Target, phosphonate metabolism protein PhnH from an unclassified Synechococcus: MSKAYGPTPGLAEKQSQQVFRALVRALSYPGRLESFPARSLRQAFRLIGLTLVDGNVGVWAPSWLLSDLRGQDPRPVALEAADFVFAEQLESLPAGPDSLLALKRGTHLEPEAGATLILGAPLGRGSPVLLRGPGIAGEIQLAVGLPSLFWQLRSQILAYPLGVDILLTDGPQVVGLPRSVEVGGWAMS

Starting nanobody binder, numbered sequentially along the chain: QVQLQESGGGLVQAGGSLRLSCAASGFTVSGYIMGWYRQAPGKEREFVAWISSEGTTAYADSVKGRFTISRDNAKNTVYLQMNSLKPEDTAVYYCARLPDFLPSEFSYWGQGTQVTVSS

A model of the two together, with the target as the first chain:
Amino acid sequence: MSKAYGPTPGLAEKQSQQVFRALVRALSYPGRLESFPARSLRQAFRLIGLTLVDGNVGVWAPSWLLSDLRGQDPRPVALEAADFVFAEQLESLPAGPDSLLALKRGTHLEPEAGATLILGAPLGRGSPVLLRGPGIAGEIQLAVGLPSLFWQLRSQILAYPLGVDILLTDGPQVVGLPRSVEVGGWAMS
Amino acid sequence: QVQLQESGGGLVQAGGSLRLSCAASGFTVSGYIMGWYRQAPGKEREFVAWISSEGTTAYADSVKGRFTISRDNAKNTVYLQMNSLKPEDTAVYYCARLPDFLPSEFSYWGQGTQVTVSS
Repeated sequence: MSKAYGPTPGLAEKQSQQVFRALVRALSYPGRLESFPARSLRQAFRLIGLTLVDGNVGVWAPSWLLSDLRGQDPRPVALEAADFVFAEQLESLPAGPDSLLALKRGTHLEPEAGATLILGAPLGRGSPVLLRGPGIAGEIQLAVGLPSLFWQLRSQILAYPLGVDILLTDGPQVVGLPRSVEVGGWAMS
Repeated sequence: QVQLQESGGGLVQAGGSLRLSCAASGFTVSGYIMGWYRQAPGKEREFVAWISSEGTTAYADSVKGRFTISRDNAKNTVYLQMNSLKPEDTAVYYCARLPDFLPSEFSYWGQGTQVTVSS
């Protein structure tokens, strides 16, 4: 983007700081519901996309979001190649929850190459799970509207330091589930 | 072998109380996340409460403030104290050992105990 044509498309400076701080807190203090300056899921996705997506990363996302991010020069790629994956709900992924198995998890040479999944989900309700790991004092409970199959599949794709980092949002709130966080208490029939 | 045996169910009038017990064998309850679930006829099994090895508790919104999960490590037993019972609490109640933080863990379920709340 050239300064000669005026300011680049993006977030207002104050809103940009709010979004960045919320994302940093969510990733640093897992399981903690952070206030997010969005009133809807799509607005949250737009704000997160404007913060995280540029021409240097591969993205898998709904076409409406790719259109809204065109000023960021997004690089759409296949799911298994994506650095960032945006899904409005689990069922928005090509194989539903099983799509988690296709996400990049990094390699031992480049563990940081694992994907980040931005996933829409109800927050503050649903069957609680128990979290522990770096950034959590002892243990913390988290209520989200995700099925046990999600937790089962997440546990299968993690082999620290390899794995996927997840950001959950319902619009007004965001919560982080980095690959370092262990989750228990989900029921399997 | 892991076994869970529920008891304490029965017929109770609305507004009444019951205490369910879950006697465990084959493992020590204090080392695991233990829970209660319930299933009404024609409905899916639903979460009621769990207690972690560290004593952290969680409850479904529909029972919060009325139900209390606890355990007695000396008796290797988990309890569900149910107060202010309502007809919609009518269900078979199952005790469970829930997956802890190990990825390959399975849930283990008891046989269930019937709770019936009359109006």

All structures and binding effects are computed predictions rather than experimental measurements.

## Candidate 1: F101Y

Binder F101, in CDR3, lies against target L130, L131, R132, E182, V183 and G184. The expectation is that F101Y greatly weakens binding. The variant cannot be placed reliably on the target, perhaps because the added hydroxyl fits poorly where the ring sits. The starting sequence remains the working design.

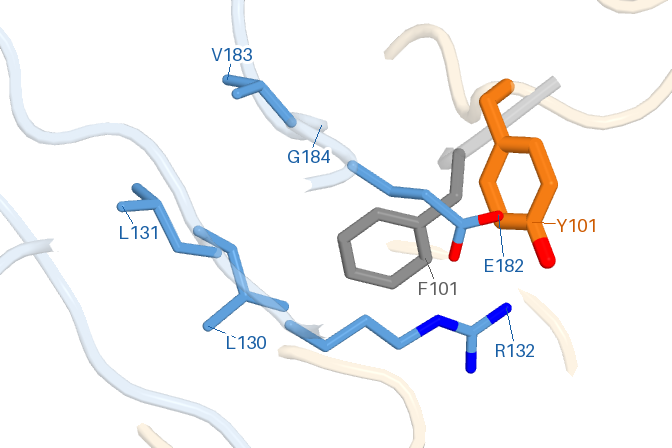
F101Y overlaid on the earlier pose near target L130, R132 and V183, with the old side chain gray, the new one orange and target residues blue. Throughout, dashed lines are the polar contacts of just the one model drawn; only those that persist from model to model count as bonds in the text.

## Candidate 2: L102P

Binder L102, also in CDR3, has no consistent target contact. The L102P variant is predicted to bind more tightly than the working design. P102 only grazes target E182, but binder P103 now rests against that residue, and binder S53 gains a hydrogen bond to target R132. Proline restricts the backbone and may favor a useful loop shape. The change is carried forward.

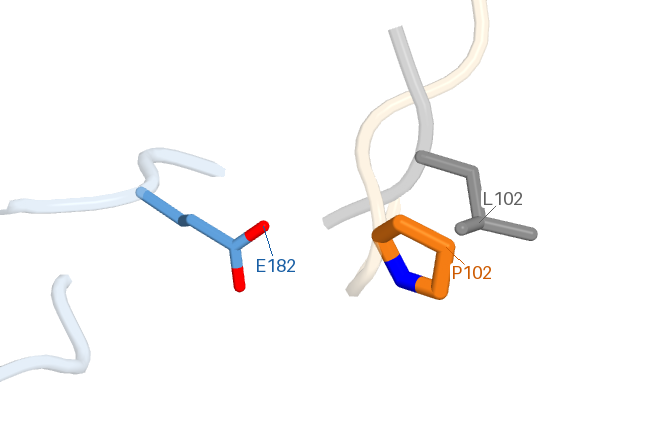
L102P beside target E182.

## Candidate 3: W50F, T57S and S107L

In the binder's CDR2, W50 covers target P128, V129, L130 and Q141 and hydrogen-bonds to the P128 backbone, while the T57 backbone bonds to target Q141. In CDR3, S107 bonds to the backbone of target M188. Engineered into the working design, W50F, T57S and S107L loosen predicted binding and are dropped.

S57 keeps its bond, but F50 loses the P128 bond and the Q141 contact. L107 trades its bond for contact with target A187, which binder L98 relinquishes. Neither phenylalanine nor leucine has a side-chain hydrogen-bond donor, which may explain the decline.

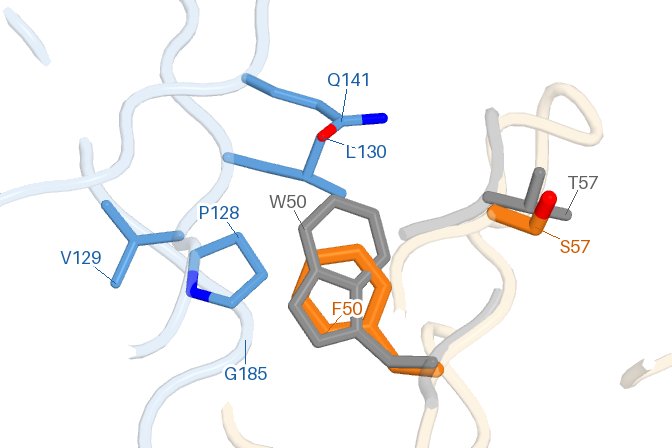
W50F and T57S near target P128, V129, L130 and Q141.

## Candidate 4: E54R and P102R

Binder E54, in CDR2, touches target E139, and binder P102 brushes target E182. For computed binding, E54R with P102R is essentially inconsequential, and neither is kept. R54 still touches E139 but approaches the like charge of target R132. R102 finds no lasting partner, and binder P103 leaves E182. Removing an acid beside E139 may offset these costs.

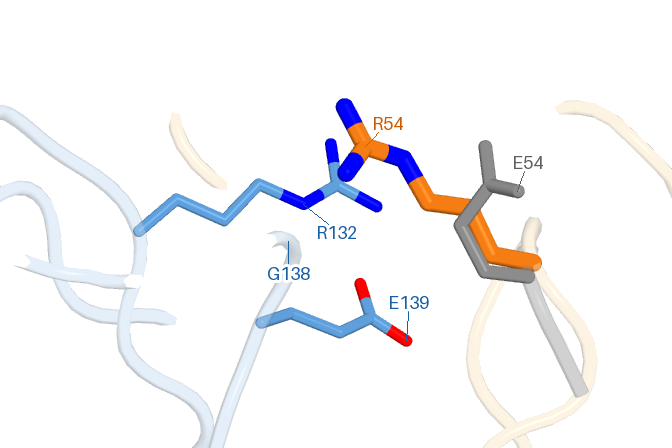
E54R near target R132, G138 and E139.

## Candidate 5: F101Y and S104T

Binder F101 contacts the target stretches L130–R132 and E182–G184, while nearby S104 skims target W186. Incorporating F101Y and S104T is predicted to reduce affinity sharply, so both are discarded. No dependable bound arrangement emerges. The resemblance to candidate 1 points to the tyrosine, although S104T is not tested alone.

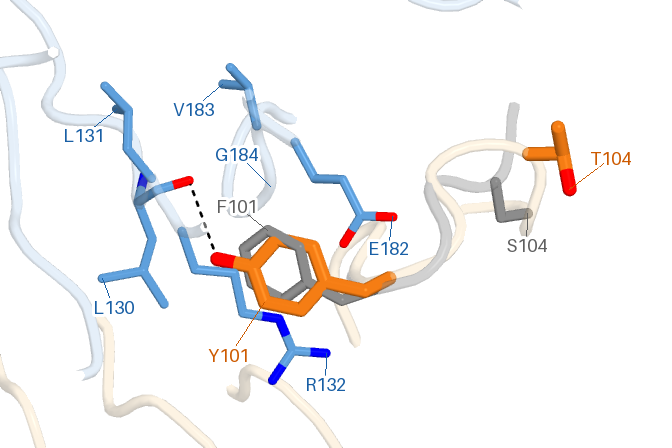
F101Y and S104T with target L130–R132 and E182–G184.

## Candidate 6: E54R and P103Y

Binder E54 rests against target E139, and binder P103 against target E182. The prediction is that E54R with P103Y strengthens binding, and both enter the working design.

Y103 keeps the E182 contact and adds a hydrogen bond that proline cannot donate, while R54 stays against E139. Binder D100 gains a salt bridge to target R132, and binder S52 meets target L130, although binder S53 loses its R132 bond. Binder F101 shifts from L130 and R132 toward target S155. The gain may reflect this rearrangement of CDR3, but neither change can be credited alone.

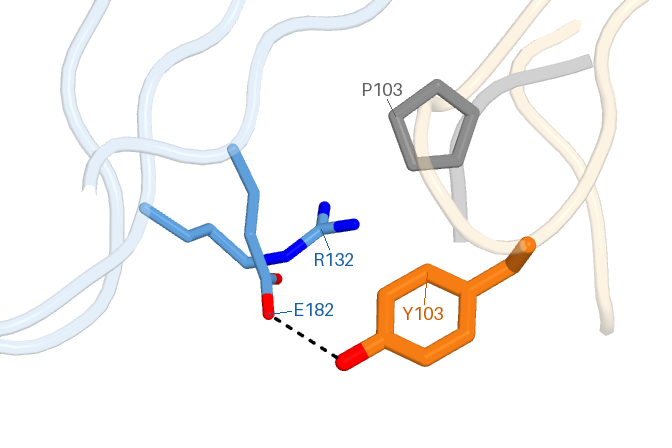
P103Y near target R132 and E182, with the old binder overlaid on the new pose.

## Candidate 7: T57A and F101L

Binder T57 bonds through its backbone to target Q141. Binder F101 now lies against target S155, L158 and W186 and shares a backbone hydrogen bond with target V183. The variant with T57A and F101L is predicted to bind far less tightly and is rejected. Its position on the target is uncertain. Leucine may be unable to replace the broad aromatic face, though T57A could contribute.

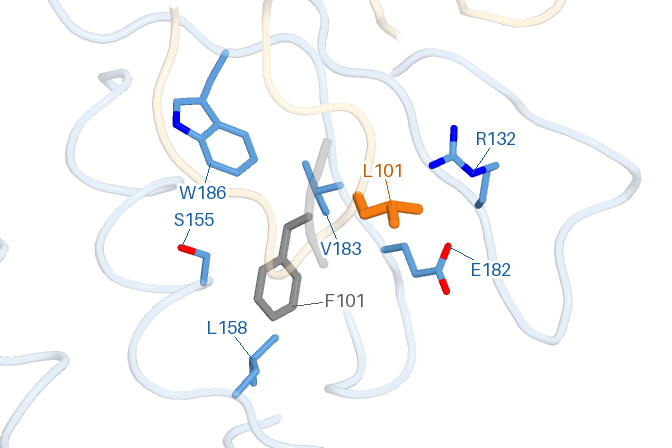
F101L overlaid on the earlier pose near target S155, L158, V183 and W186.

## Candidate 8: I33W and W50I

Binder I33, in CDR1, contacts target L130, G184 and G185, while binder W50 spans target P128–L130 and Q141. Introduced into the working design, I33W and W50I greatly loosen modelled binding and are dropped. No credible complex results. Tryptophan may crowd position 33, while the shorter, branched isoleucine may cover too little at position 50.

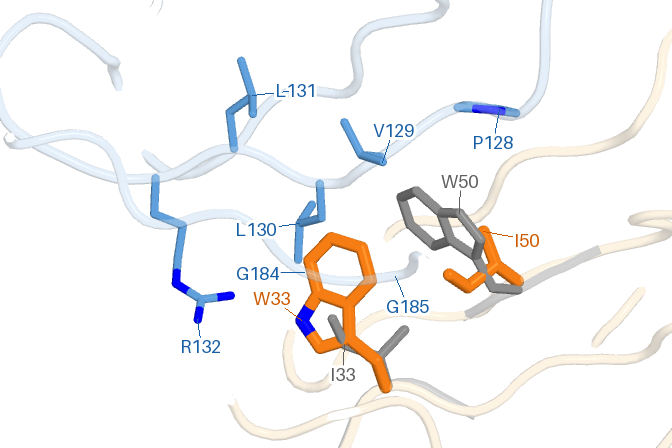
I33W and W50I overlaid on the earlier pose near target P128, L130, G184 and G185.

## Candidate 9: F101Y

F101Y recurs, this time with binder F101 against target S155, L158 and W186. For predicted binding, the change is about neutral, and it is not adopted. Y101 retains these contacts and the backbone bond to target V183, adding a hydrogen bond to the L158 backbone without evident benefit. The contrast with candidate 1 suggests that the ring's new location has room for a hydroxyl.

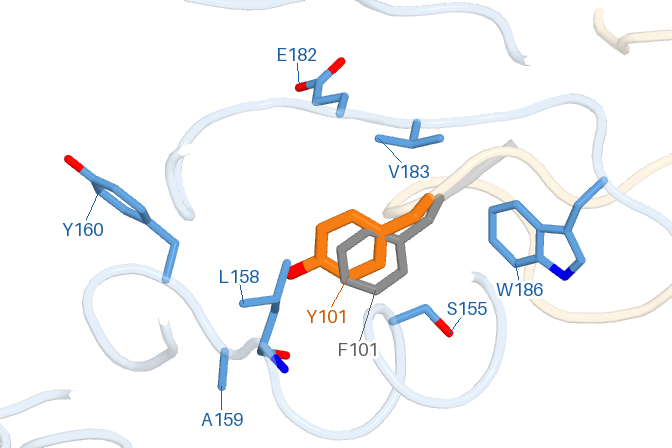
F101Y near target S155, L158, V183 and W186.

## Candidate 10: S52F, T56I and F101P

Binder S52 and T56, in CDR2, hydrogen-bond to target E139, and binder F101 pairs its backbone with target V183. Incorporating S52F, T56I and F101P is expected to cut affinity severely, and none is kept. The variant has no reliable placement. Plausible causes include the loss of both hydroxyls facing E139 and proline's lack of either an aromatic ring or a backbone NH.

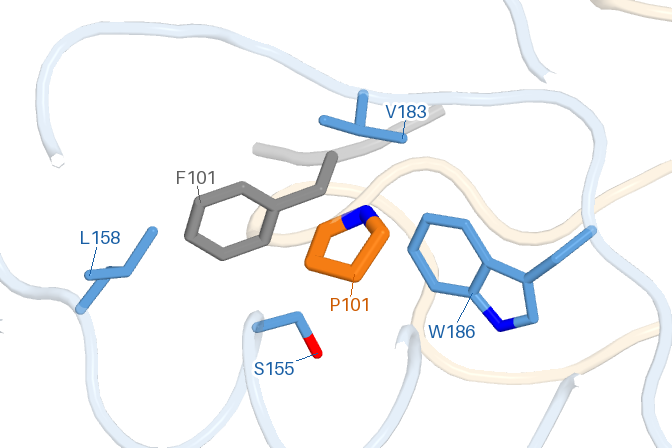
F101P overlaid on the earlier pose near target S155, L158, V183 and W186.

## Candidate 11: W50Y and R54N

Binder W50 bonds to the target P128 backbone and touches target V129, L130 and Q141, while binder R54 contacts target E139. W50Y with R54N is predicted to weaken binding greatly, and the working design stands.

Y50 touches only P128 and L130, without the hydrogen bond. N54 gains a bond to E139, but binder D100 loses its salt bridge to target R132, and binder L98 leaves target A187. These losses apparently outweigh the new contacts.

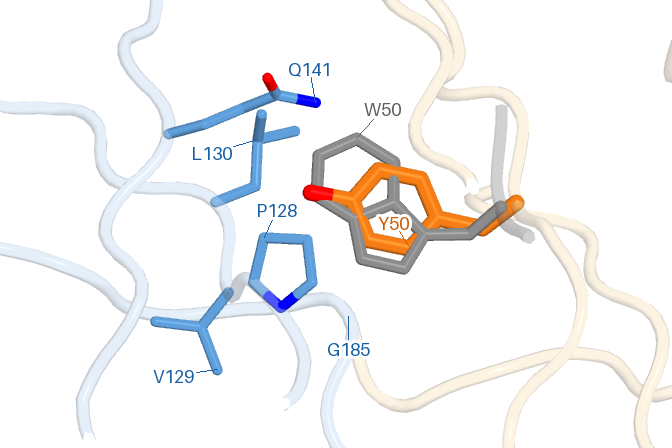
W50Y near target P128, V129, L130 and Q141.

## Candidate 12: F101H

The ring of binder F101 sits among target S155, L158 and W186. The F101H variant is computed to bind less tightly than the working design and is set aside. H101 keeps S155 and the backbone bond to target V183 but loses L158 and W186. Its smaller, more polar ring probably suits those hydrophobic residues less well.

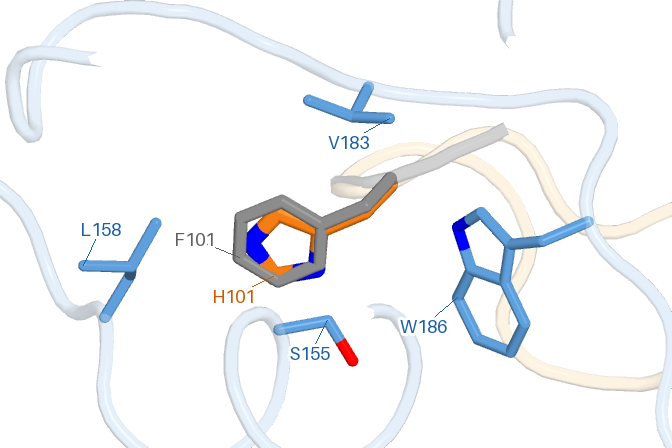
F101H with target S155, L158, V183 and W186.

## Candidate 13: F101W

F101W enlarges the binder ring that touches target S155, L158 and W186. Built into the working design, it roughly preserves predicted binding and is not retained. W101 keeps S155, L158 and the backbone bond to target V183. It also bonds to the S155 backbone and reaches target E182, gains that may be balanced by the loss of W186.

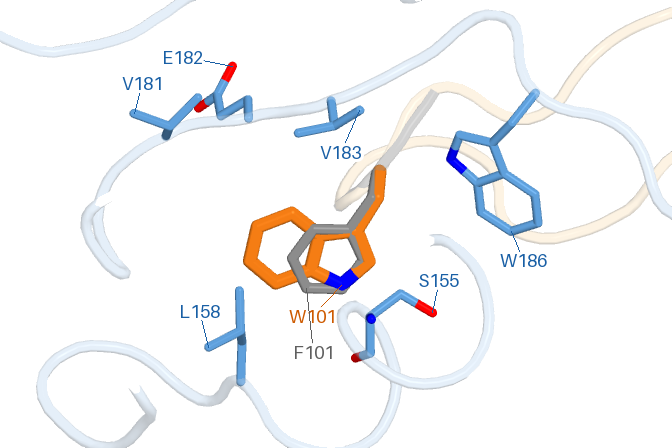
F101W near target S155, L158, E182 and W186.

## Candidate 14: W50M, F101Y and E105Y

Binder W50 covers target P128–L130 and Q141, binder F101 contacts target S155, L158 and W186, and E105 in CDR3 has no stable partner. For predicted binding, W50M, F101Y and E105Y together are beneficial, and all are carried forward.

Flexible M50 keeps P128–L130 and reaches target G185, giving up Q141 and the hydrogen bond to P128. Y101 preserves the ring's contacts, Y105 grazes target Q152 and S155, and binder R54 approaches target R132. Because F101Y alone is about neutral in candidate 9, the gain may involve methionine's fit or the replacement of E105, but the contacts do not settle this.

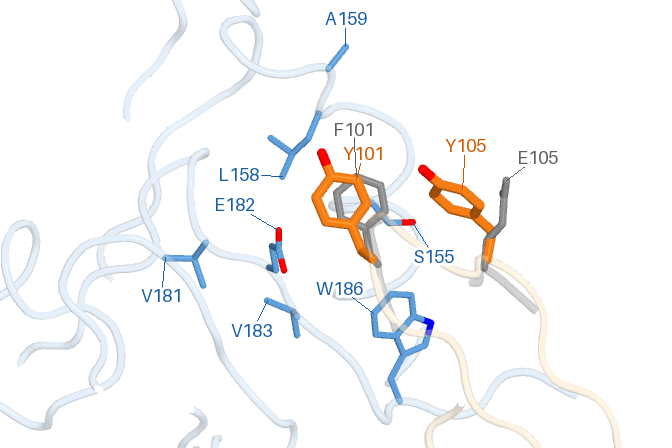
F101Y and E105Y near target S155, L158, V183 and W186.

## Candidate 15: P102D

Binder P102 now rests against target E182. Incorporating P102D is predicted to reduce affinity, so proline stays. D102 makes no persistent contact, and binder Y101 slips from target S155 toward target L130 and L131. Aspartate may both relax the loop and be repelled by E182.

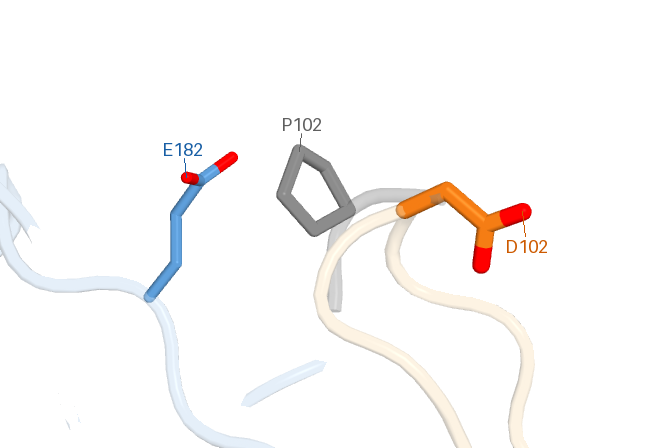
P102D beside target E182.

## Candidate 16: S52H, P102A and Y103N

Binder S52 hydrogen-bonds to target E139, while binder P102 and Y103 lie against target E182, the tyrosine also bonding to it. The expectation is that S52H, P102A and Y103N weaken binding drastically, and they are discarded. No trustworthy complex is obtained. Histidine may crowd the E139 site, while the other changes may undo the loop's fit around E182.

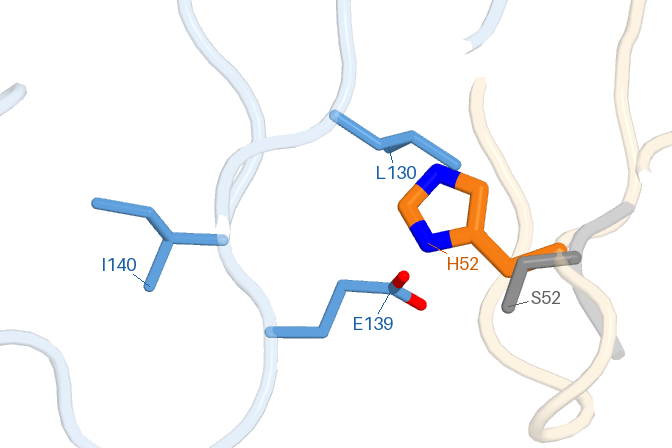
S52H overlaid on the earlier pose near target L130, E139 and I140.

## Candidate 17: R54G, Y103P and S107A

Binder R54 forms a salt bridge with target E139, binder Y103 hydrogen-bonds to target E182, and binder S107 to the target M188 backbone. The variant with R54G, Y103P and S107A is predicted to bind far less tightly and is rejected.

All these interactions disappear. Binder Y101 also loses target S155, L158 and its bond to target V183, moving toward target L130–R132. This roughly reverses the shift in candidate 6, suggesting that R54, Y103 or both help position the ring.

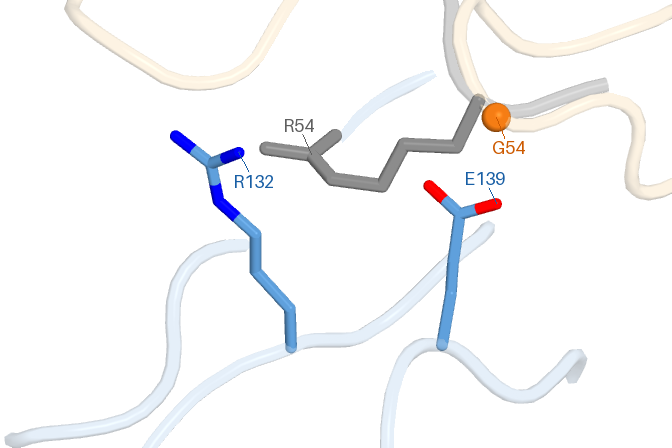
R54G near target R132 and E139.

## Candidate 18: Y101N and Y105R

Binder Y101 contacts target S155, L158 and W186 and bonds to target V183, while binder Y105 brushes target Q152 and S155. Placed in the working design, Y101N and Y105R greatly loosen computed binding, and neither is kept. R105 contacts S155, but N101 only skims target R132, E182 and V183, and binder Y103 loses its hold on E182. Removing the ring at position 101 probably unsettles the surrounding loop.

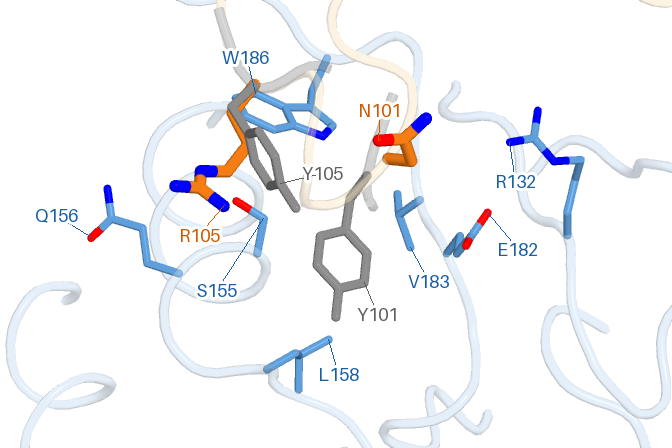
Y101N and Y105R near target S155, L158, E182, V183 and W186.

## The resulting design

The best design overall is candidate 14: QVQLQESGGGLVQAGGSLRLSCAASGFTVSGYIMGWYRQAPGKEREFVAMISSRGTTAYADSVKGRFTISRDNAKNTVYLQMNSLKPEDTAVYYCARLPDYPYSYFSYWGQGTQVTVSS

It carries W50M, E54R, F101Y, L102P, P103Y and E105Y. Its interface is modelled with confidence, and it is predicted to bind far better than the starting nanobody.

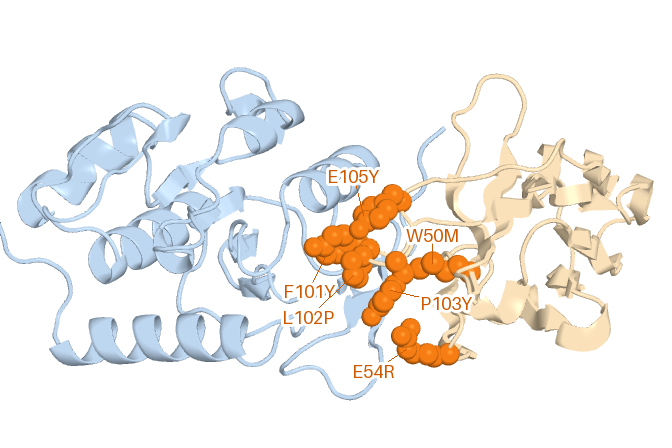
The whole final complex, with the target pale blue, the binder pale orange and side chains that differ from the start as orange spheres.

The predictions favor a large aromatic residue at binder position 101, against target S155 and L158, with its backbone bonded to target V183. Phenylalanine, tyrosine and tryptophan perform similarly there, although tyrosine is tolerated only after E54R and P103Y. Beside it, the favored binder has proline at 102, tyrosine at 103 bonding to target E182, and aspartate at 100 pairing with target R132.

In CDR2, the predictions favor methionine or tryptophan at 50 across target P128–L130, with small hydroxyl residues at 52 and 56 and arginine at 54 around target E139. Binder I33, L98 and P99 provide nonpolar contact along target G184–A187. Framework Y37 and F47 touch target A187 and P128 respectively, while binder S107 and W109 bond to the target M188 backbone.

The predictions disfavor histidine at binder position 101 and aspartate at 102. With less certainty, because the changes occur in combination, they also argue against nonaromatic residues at 101, bulky residues at 33 or 52, phenylalanine, tyrosine or isoleucine at 50, and removal of the side chains that bond to target E139, E182 and M188.